# Mutational analysis of an antibody Fv against the YajC subunit of the Sec translocon

## The two sequences and the binding site

The target was YajC, an accessory subunit of the bacterial Sec translocon, from Gemmatimonadota; the sequence may be one domain of it. The binder was an antibody Fv. Both structures and outcomes were computed with a prediction model, not measured, and may not reflect real binding.

Target, YajC: MLFGGLFAIFYFLLIRPQKKQQKAHDQMVKSLTKGDEIVTVGGVVGNVIHLTEDRITIKTAGDTRIEIDRAKIGRRLSGGD

Starting binder, heavy (VH) and light (VL) chains: VH: DVQLQESGPGLVKPSQSLSLTCTVTGYSITRVYNWNWIRQFPGNKLEWMGYILDEEDTDYNPSLKSRISITRDTSKNQFFLQLNSVTTEDTATYYCAIFQYRFHYWGQGTLVTVSA VL: DIVLTQSPTIMSVSPGEKVTLTCSASSSVYDGLLYWYQQKPGSSPKVWIYSTSNLASGVPARFSGSGSGTSYSLTISSMEAEDAASYFCLQISDDTRTFGGGTKLELK

Folding the sequences together gives this model.
């Protein structure tokens, strides 16, 4: 009884937030379109110019084109302001 | 802040070409590719016309594809709309805009009337 | 090509009433790329709801969005005078953007 309640508390505090974050990240990667600005896991910043099922090509500040594994997309930048 | 400003002639004769300029301040057009032209007809209907990502990657509304061209001049931080062979049906308010994830920025719009 | 249909073209609503605006797509669209715009006379459109259900900055909490596939809606839980405006849906695909025809929301 006590251990079941403690496990439920840890689940909602620790595990559930992680799963929500991963799901949100997966949805973000799926919704990427040309023009979106992203940061890779390794910290490279660029704009999406081409997408395939497995790969995304970004253009960096030096007009360099880099092909990135979709699994290595870190976050999408908000842009503007 | 990012600001977009449309400019060009407000009156164009039928069969001529409509040419508009969007001047961008506060942001470089080379860092964000998604530079759009949209128009709004007198009945409030909005129509996406096209965008430019760079000189090699432009996408146009299929209904306009035969007569539209969108280009840019990165040295002036401007991008341009050309619409050929206009008719009175092209009378509208023309906007330039960014569509960037959850932040969308629009110019104030410029009315272009096509009339003899 | 995807067509977004918003009906009716004009809707009149009394203060305090619940409002539901609809946007129907001719084929399935991705809800992560479905947006709503508000436009008042003399002003440019403003993004109001992004990715079907996320309120843009400064949008009052009485607004909400929902939908999937071919059917999307914008809801105002209680109509206020400042909510009178035209509302447009927008879908973004790989190479096109499509606006709905809009619904003008008026205060009765």

Residues are numbered sequentially along each chain, not by an antibody scheme. Binder residues are marked heavy or light; all others belong to the target.

The site was rich in basic residues (K30, K34, K59, R65, R70, R76), with acidic D36 and E37 and a nonpolar patch at I49 and L51. In the starting model, heavy D54 formed salt bridges with K59 and R65, heavy D57 with K34, and heavy R31 with E37. Heavy L53 lay against K34, heavy Y101 against R76 and heavy F103 against S78. Light Y30 and L33 covered K30, S31 and T33.

Each trial altered the baseline, meaning the best design so far.

## Trial 1: heavy Y27K, R31H, D57M and light R97W

Introducing Y to K at position 27, R to H at 31 and D to M at 57 in the heavy chain, with R to W at light 97, was predicted to decrease the binder's affinity for the target. The baseline was kept. Heavy R31 and D57 had formed salt bridges with E37 and K34, whereas heavy Y27 only grazed G80 and light R97 had no steady contact. The variant's placement was uncertain, so its new contacts are unknown. Methionine cannot replace aspartate's charge, a likely cost beside K34, though the four mutations were not separated.

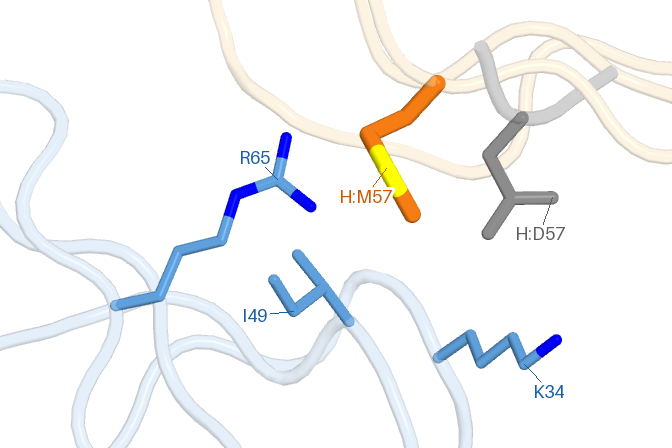
Heavy D57M, with the old side chain in gray, the new one in orange and target residues K34, I49 and R65 in blue. In every panel, a dashed line is a polar contact in that particular model; some don't hold up in repeat predictions, and the text doesn't count them.

## Trial 2: heavy Y33D and Y101E

Relative to the baseline, Y to D at position 33 and Y to E at position 101 of the heavy chain made a poorer predicted binder, and neither was carried forward. Heavy Y33 had made slight contact with N47, and heavy Y101 had rested against R76. No reliable pose was obtained for the pair. An acid at 101 might have been expected to attract R76, so the known contacts do not explain the loss.

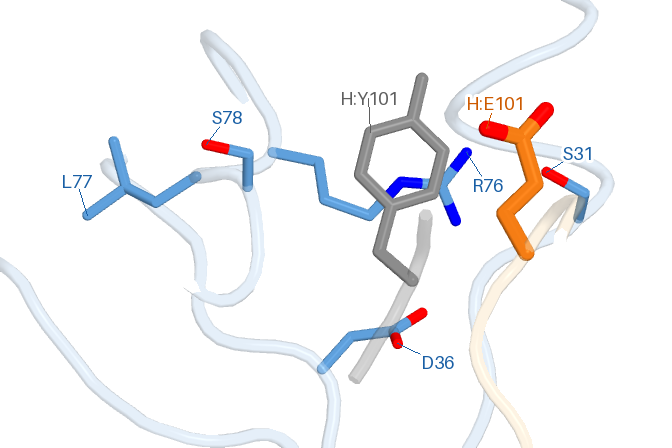
Heavy Y101E, shown with target residues S31, D36, R76, L77 and S78.

## Trial 3: heavy R31Y, V32P, F103L and light L33I

The combined change of R to Y at 31, V to P at 32 and F to L at 103 in the heavy chain, with L to I at light 33, was predicted to hurt binding. The baseline stood. It had a salt bridge from heavy R31 to E37, a light touch of heavy V32 on N47, and packing of heavy F103 on S78 and light L33 on T33. The variant could not be placed with confidence. Tyrosine lacks the positive charge that arginine offered E37, which may have contributed, but no single mutation can be blamed.

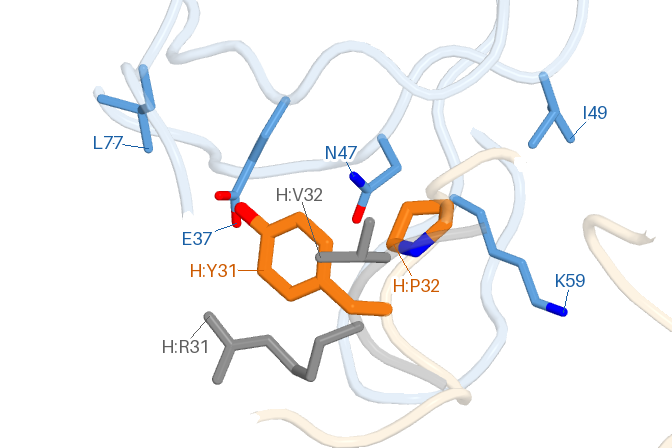
Heavy V32P and R31Y, with the variant laid onto the earlier design's pose, near target residues E37, N47, I49, K59 and L77.

## Trial 4: heavy Y33R, L53E, D54E and E56D

Introducing Y to R at 33, L to E at 53, D to E at 54 and E to D at 56 in the heavy chain was predicted to decrease affinity for the target, so the baseline was retained. There, heavy L53 lay against K34 and heavy D54 bridged K59 and R65; heavy Y33 and E56 were marginal, near N47 and R65. The new interface was unresolved. Since the mutations at 54 and 56 preserved negative charge, loss of charge there cannot be the explanation, and the contacts do not supply another.

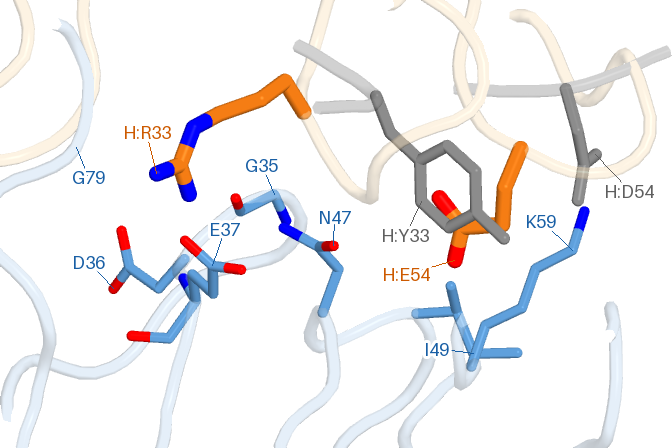
Heavy Y33R and D54E, with the variant laid onto the earlier design's pose, near target residues G35, D36, E37, N47, I49, K59 and G79.

## Trial 5: heavy Y27D, L53E, Y101W and F103R

Relative to the baseline, Y to D at 27, L to E at 53, Y to W at 101 and F to R at 103 in the heavy chain gave a poorer predicted binder. None was kept. The residues replaced included heavy L53 on K34, Y101 on R76 and F103 on S78, while heavy Y27 barely met G80. The model did not settle on a pose. Tryptophan at 101 kept an aromatic ring, but its effect cannot be separated from those of its three companions.

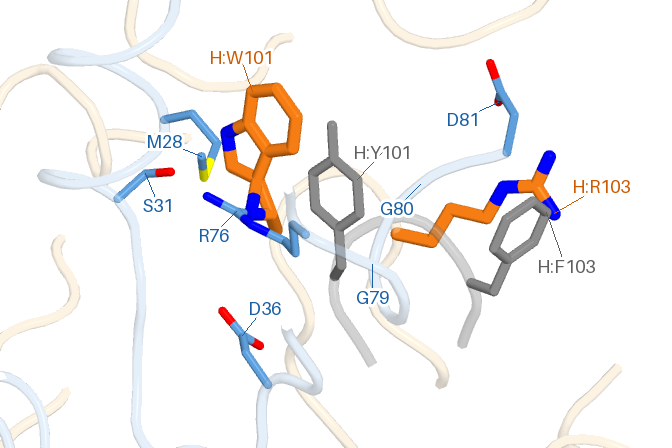
Heavy Y101W and F103R, shown with target residues M28, S31, D36, R76, G79, G80 and D81.

## Trial 6: heavy Y101L

The single change of Y to L at position 101 of the heavy chain was predicted to hurt binding, and the baseline remained in place. Heavy Y101 had packed on R76; where leucine would sit was unclear. Here the loss could be assigned to one position. Leucine is nonpolar but has neither an aromatic ring nor a hydroxyl, and one or both may have mattered beside the arginine.

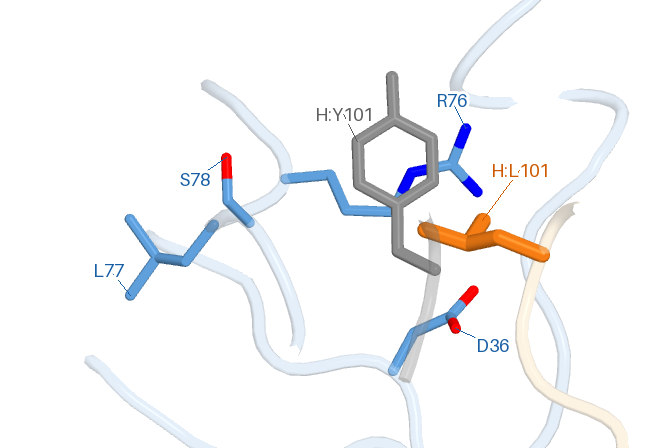
Heavy Y101L, shown with target residues D36, R76, L77 and S78.

## Trial 7: heavy R31F, N34G, Y101K and light Y30L

Introducing R to F at 31, N to G at 34 and Y to K at 101 in the heavy chain, with Y to L at light 30, was predicted to decrease affinity for the target. The baseline was unchanged. It had the heavy R31 salt bridge to E37, heavy Y101 on R76, light Y30 on K30 and S31, and a faint contact of heavy N34 with K34 and G35. No dependable pose emerged. Lysine at 101 would bring positive charge towards R76, a plausible but unisolated penalty.

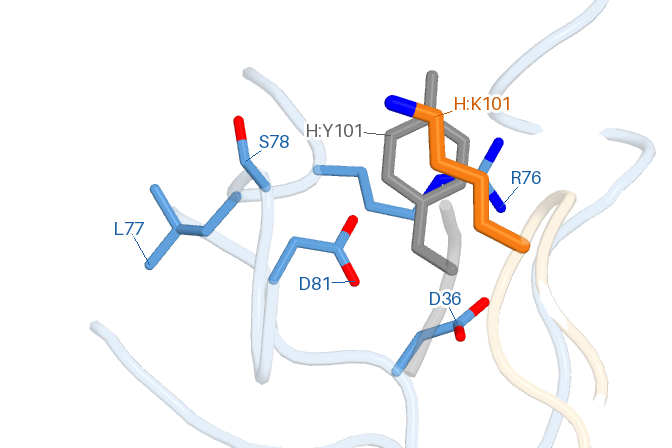
Heavy Y101K, shown with target residues D36, R76, L77, S78 and D81.

## Trial 8: heavy Y51F

Relative to the baseline, Y to F at position 51 of the heavy chain made a better predicted binder and became the new baseline. Heavy Y51 had scarcely met K34, whereas F51 packed on it. The backbone of heavy V32 also gained a hydrogen bond to N47, while heavy F103 lost its packing on S78. Removing the polar hydroxyl may have let the ring lie more readily against the carbon chain of K34.

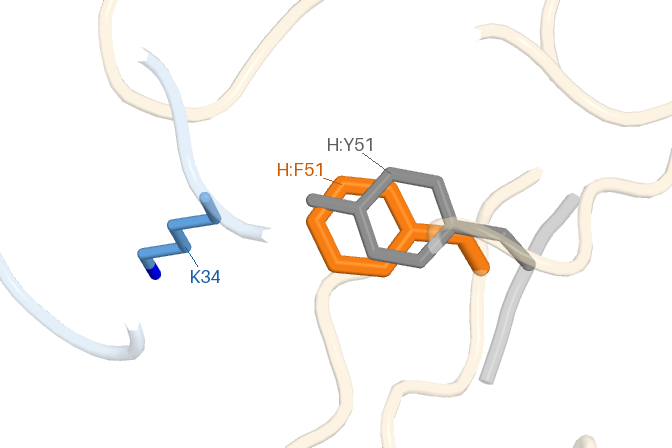
Heavy Y51F, shown with target residue K34.

## Trial 9: heavy F51Y and light L33A

The paired change of F to Y at heavy 51 and L to A at light 33 was predicted to hurt binding badly, and the baseline kept F51 and L33. Heavy F51 had packed on K34, and light L33 on S31 and T33. The variant's contacts could not be assigned. Alanine offers much less nonpolar surface than leucine, which may have weakened the light-chain contact, but the tyrosine was restored at the same time.

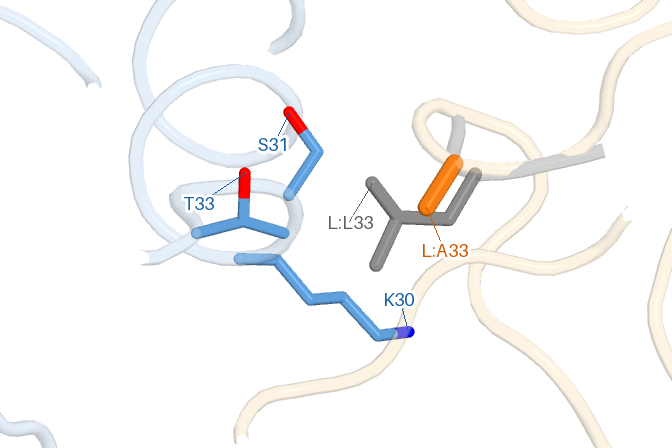
Light L33A, shown with target residues K30, S31 and T33.

## Trial 10: heavy F51M

Introducing F to M at position 51 of the heavy chain left the predicted affinity for the target about unchanged, and F51 stayed in the baseline. Both side chains packed on K34. This suggests that a sizeable nonpolar group was sufficient there, without a strict need for an aromatic ring.

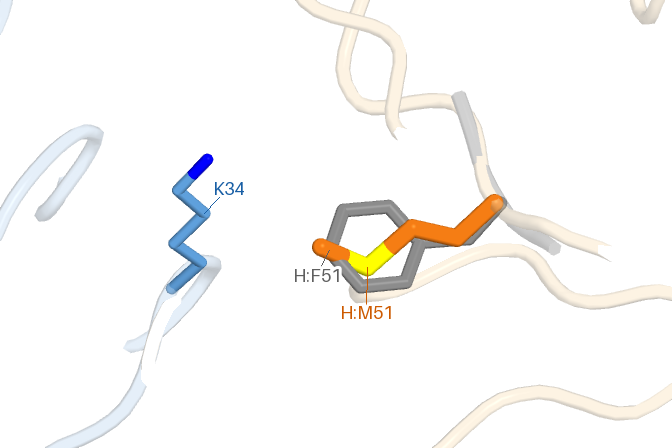
Heavy F51M, shown with target residue K34.

## Trial 11: heavy V32P, D57S, F103M and light L33Y

Relative to the baseline, V to P at 32, D to S at 57 and F to M at 103 in the heavy chain, with L to Y at light 33, made a poorer predicted binder. The baseline was retained. Proline kept packing on N47 but lost the backbone hydrogen bond. Heavy D57 gave up its salt bridge with R65 for a weak touch on K59, and the E56 bridge to R65 also disappeared. Heavy position 103 shifted from G80 to G79. Light Y33 exchanged packing on S31 and T33 for a hydrogen bond to R70, while light D94 gained contact with H50. Lost charge pairing may have outweighed these gains.

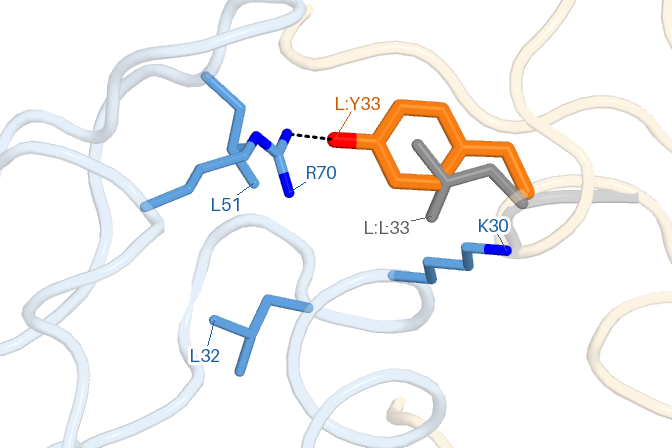
Light L33Y, with the old binder laid onto the new pose, near target residues K30, L32, L51 and R70.

## Trial 12: heavy V32H

The change of V to H at position 32 of the heavy chain was predicted to be about neutral for binding, and V32 remained. Valine had packed on N47 and hydrogen-bonded to it through its backbone. Histidine lost that bond but packed on both E37 and N47. The added contact may have offset the lost one.

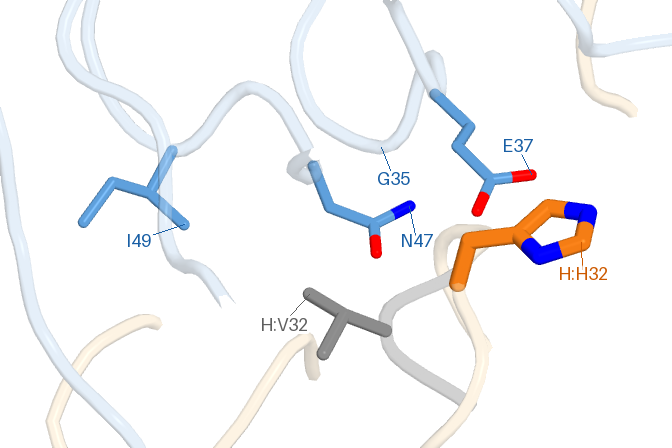
Heavy V32H, shown with target residues G35, E37, N47 and I49.

## Trial 13: heavy V32S and Y33G

Introducing V to S at 32 and Y to G at 33 in the heavy chain was predicted to increase affinity for the target greatly, and the pair became the baseline. Serine packed on E37 in place of valine's contacts with N47. Heavy Y33 had packed on G79 and bonded to the backbone of G80; G33 instead formed a backbone-to-backbone hydrogen bond with G35. Heavy Y101 gained S31, while Q100 lost G35 and D36. Removing the bulky side chain at 33 may have allowed the closer backbone approach, though the two mutations were not tested apart.

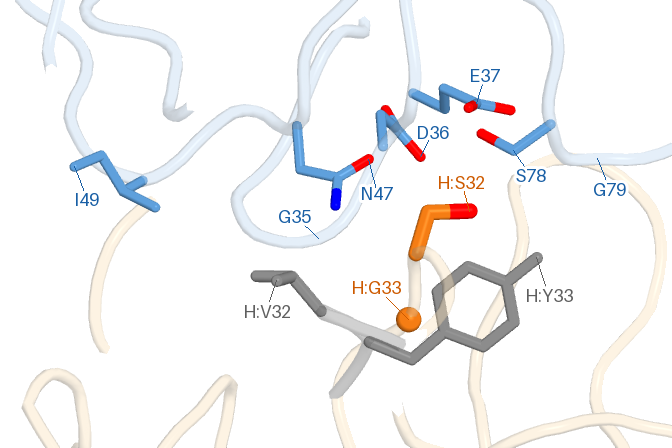
Heavy V32S and Y33G, shown with target residues G35, D36, E37, N47, I49, S78 and G79.

## Trial 14: heavy F51Y, D54G and light Y30S, D94Y

Relative to the baseline, F to Y at 51 and D to G at 54 in the heavy chain, with Y to S at 30 and D to Y at 94 in the light chain, made a poorer predicted binder. None was adopted. Heavy Y51 still packed on K34, but G54 lost the salt bridge with K59, and heavy E56 lost its bridges to K59 and R65. Light S30 barely reached K30, where tyrosine had covered K30 and S31. Light Y94 gained packing on L51 and T52 and a hydrogen bond to R70. The lost negative charge at 54 probably counted against the variant.

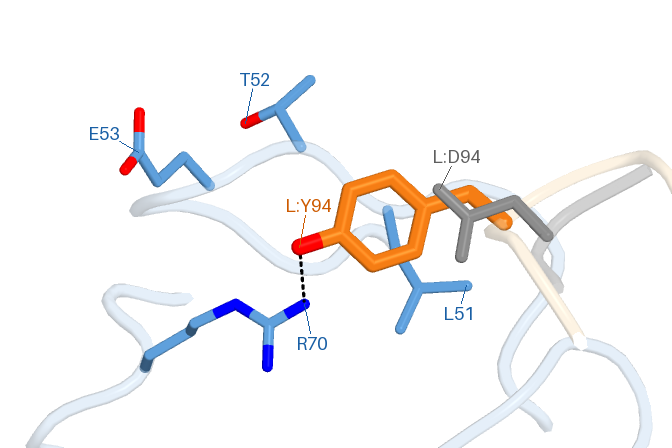
Light D94Y, shown with target residues L51, T52, E53 and R70.

## Trial 15: heavy L53I and Q100R

The change of L to I at 53 and Q to R at 100 in the heavy chain was predicted to hurt binding, so both original residues stayed. Isoleucine kept K34 and met G35, but lost leucine's contact with I49. Heavy R100 barely touched S78, where Q100 had packed on G79, and Y101 lost S31. The different branching of isoleucine may have cost the I49 contact; the share of each mutation is unknown.

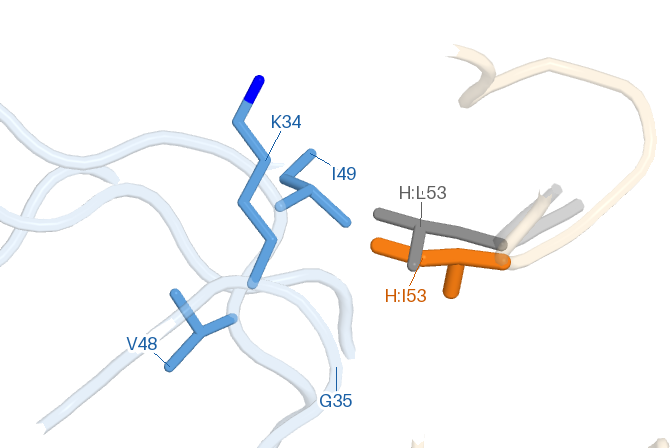
Heavy L53I, shown with target residues K34, G35, V48 and I49.

## Trial 16: heavy F99I and light Y30K, G32M, D94S

Introducing F to I at heavy 99, with Y to K at 30, G to M at 32 and D to S at 94 in the light chain, was predicted to increase affinity for the target, and this variant replaced the baseline. Light M32 packed on Q27, K30 and S31, where glycine had only brushed S31. Light S94 formed a backbone hydrogen bond to K34 and a side-chain bond to the backbone of L51. Heavy Q100 regained G35 and D36, and heavy D59 packed on K34. Light K30, however, lay near the like-charged R70, and heavy 99 had no steady contact before or after. Methionine's added nonpolar surface may have helped, but the gain belongs to the set.

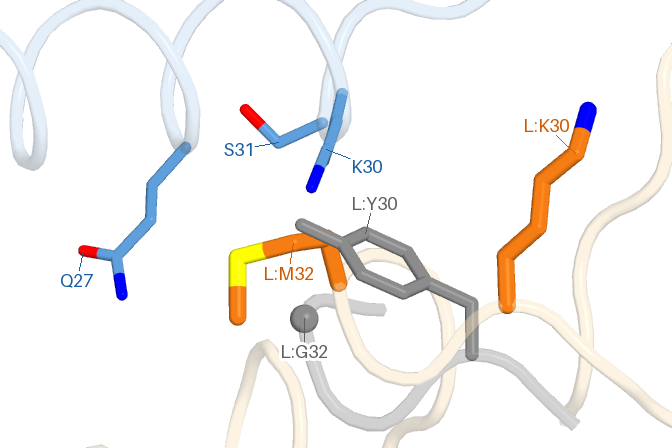
Light G32M and Y30K, shown with target residues Q27, K30 and S31.

## The final design

The best design overall was the variant from Trial 16, predicted to bind far better than the starting Fv. It combined heavy V32S, Y33G, Y51F and F99I with light Y30K, G32M and D94S.

Final binder, heavy and light chains: VH: DVQLQESGPGLVKPSQSLSLTCTVTGYSITRSGNWNWIRQFPGNKLEWMGFILDEEDTDYNPSLKSRISITRDTSKNQFFLQLNSVTTEDTATYYCAIIQYRFHYWGQGTLVTVSA VL: DIVLTQSPTIMSVSPGEKVTLTCSASSSVKDMLLYWYQQKPGSSPKVWIYSTSNLASGVPARFSGSGSGTSYSLTISSMEAEDAASYFCLQISSDTRTFGGGTKLELK

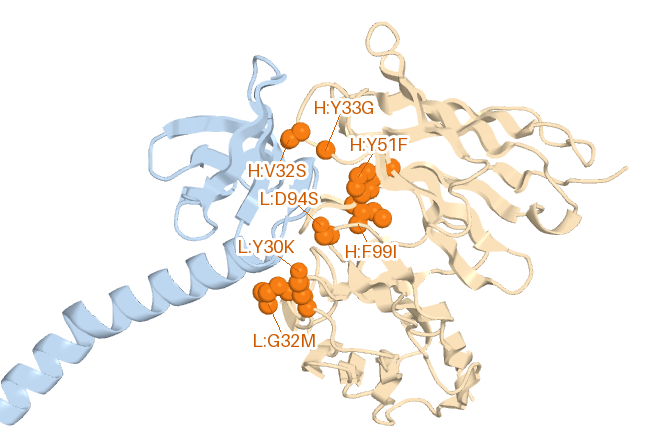
The whole final complex, with the target in pale blue, the binder in pale orange and side chains that differ from the start as orange spheres.

## What this target wants from a binder

The predictions favored an acidic heavy chain facing the basic surface. In the final model, heavy D54, E56 and D57 paired with K59, with E56 and D57 also reaching R65, while heavy D59 and light D95 paired with K34. Neutral replacements at 54 and 57 appeared only in poorer combinations, so keeping these acids is advisable but not proven residue by residue.

Heavy 51 favored a nonpolar side chain against K34: phenylalanine improved on tyrosine, and methionine matched it. Leucine at heavy 53 is best retained for K34 and I49, since glutamate and isoleucine both occurred in losing sets. Tyrosine at heavy 101 has firmer support, because leucine alone was worse; glutamate, tryptophan and lysine also failed, though in company.

Small residues at heavy 32 and 33 were strongly favored as a pair, with G33 meeting the backbone of G35. Position 32 alone tolerated histidine, while proline there appeared only in losing sets. In the light chain, leucine at 33 suited S31 and T33, and isoleucine, alanine and tyrosine all accompanied losses. Methionine at 32 and serine at 94 made useful predicted contacts, but their separate value is untested. Lysine at light 30 should not be read as a preference, given its proximity to R70.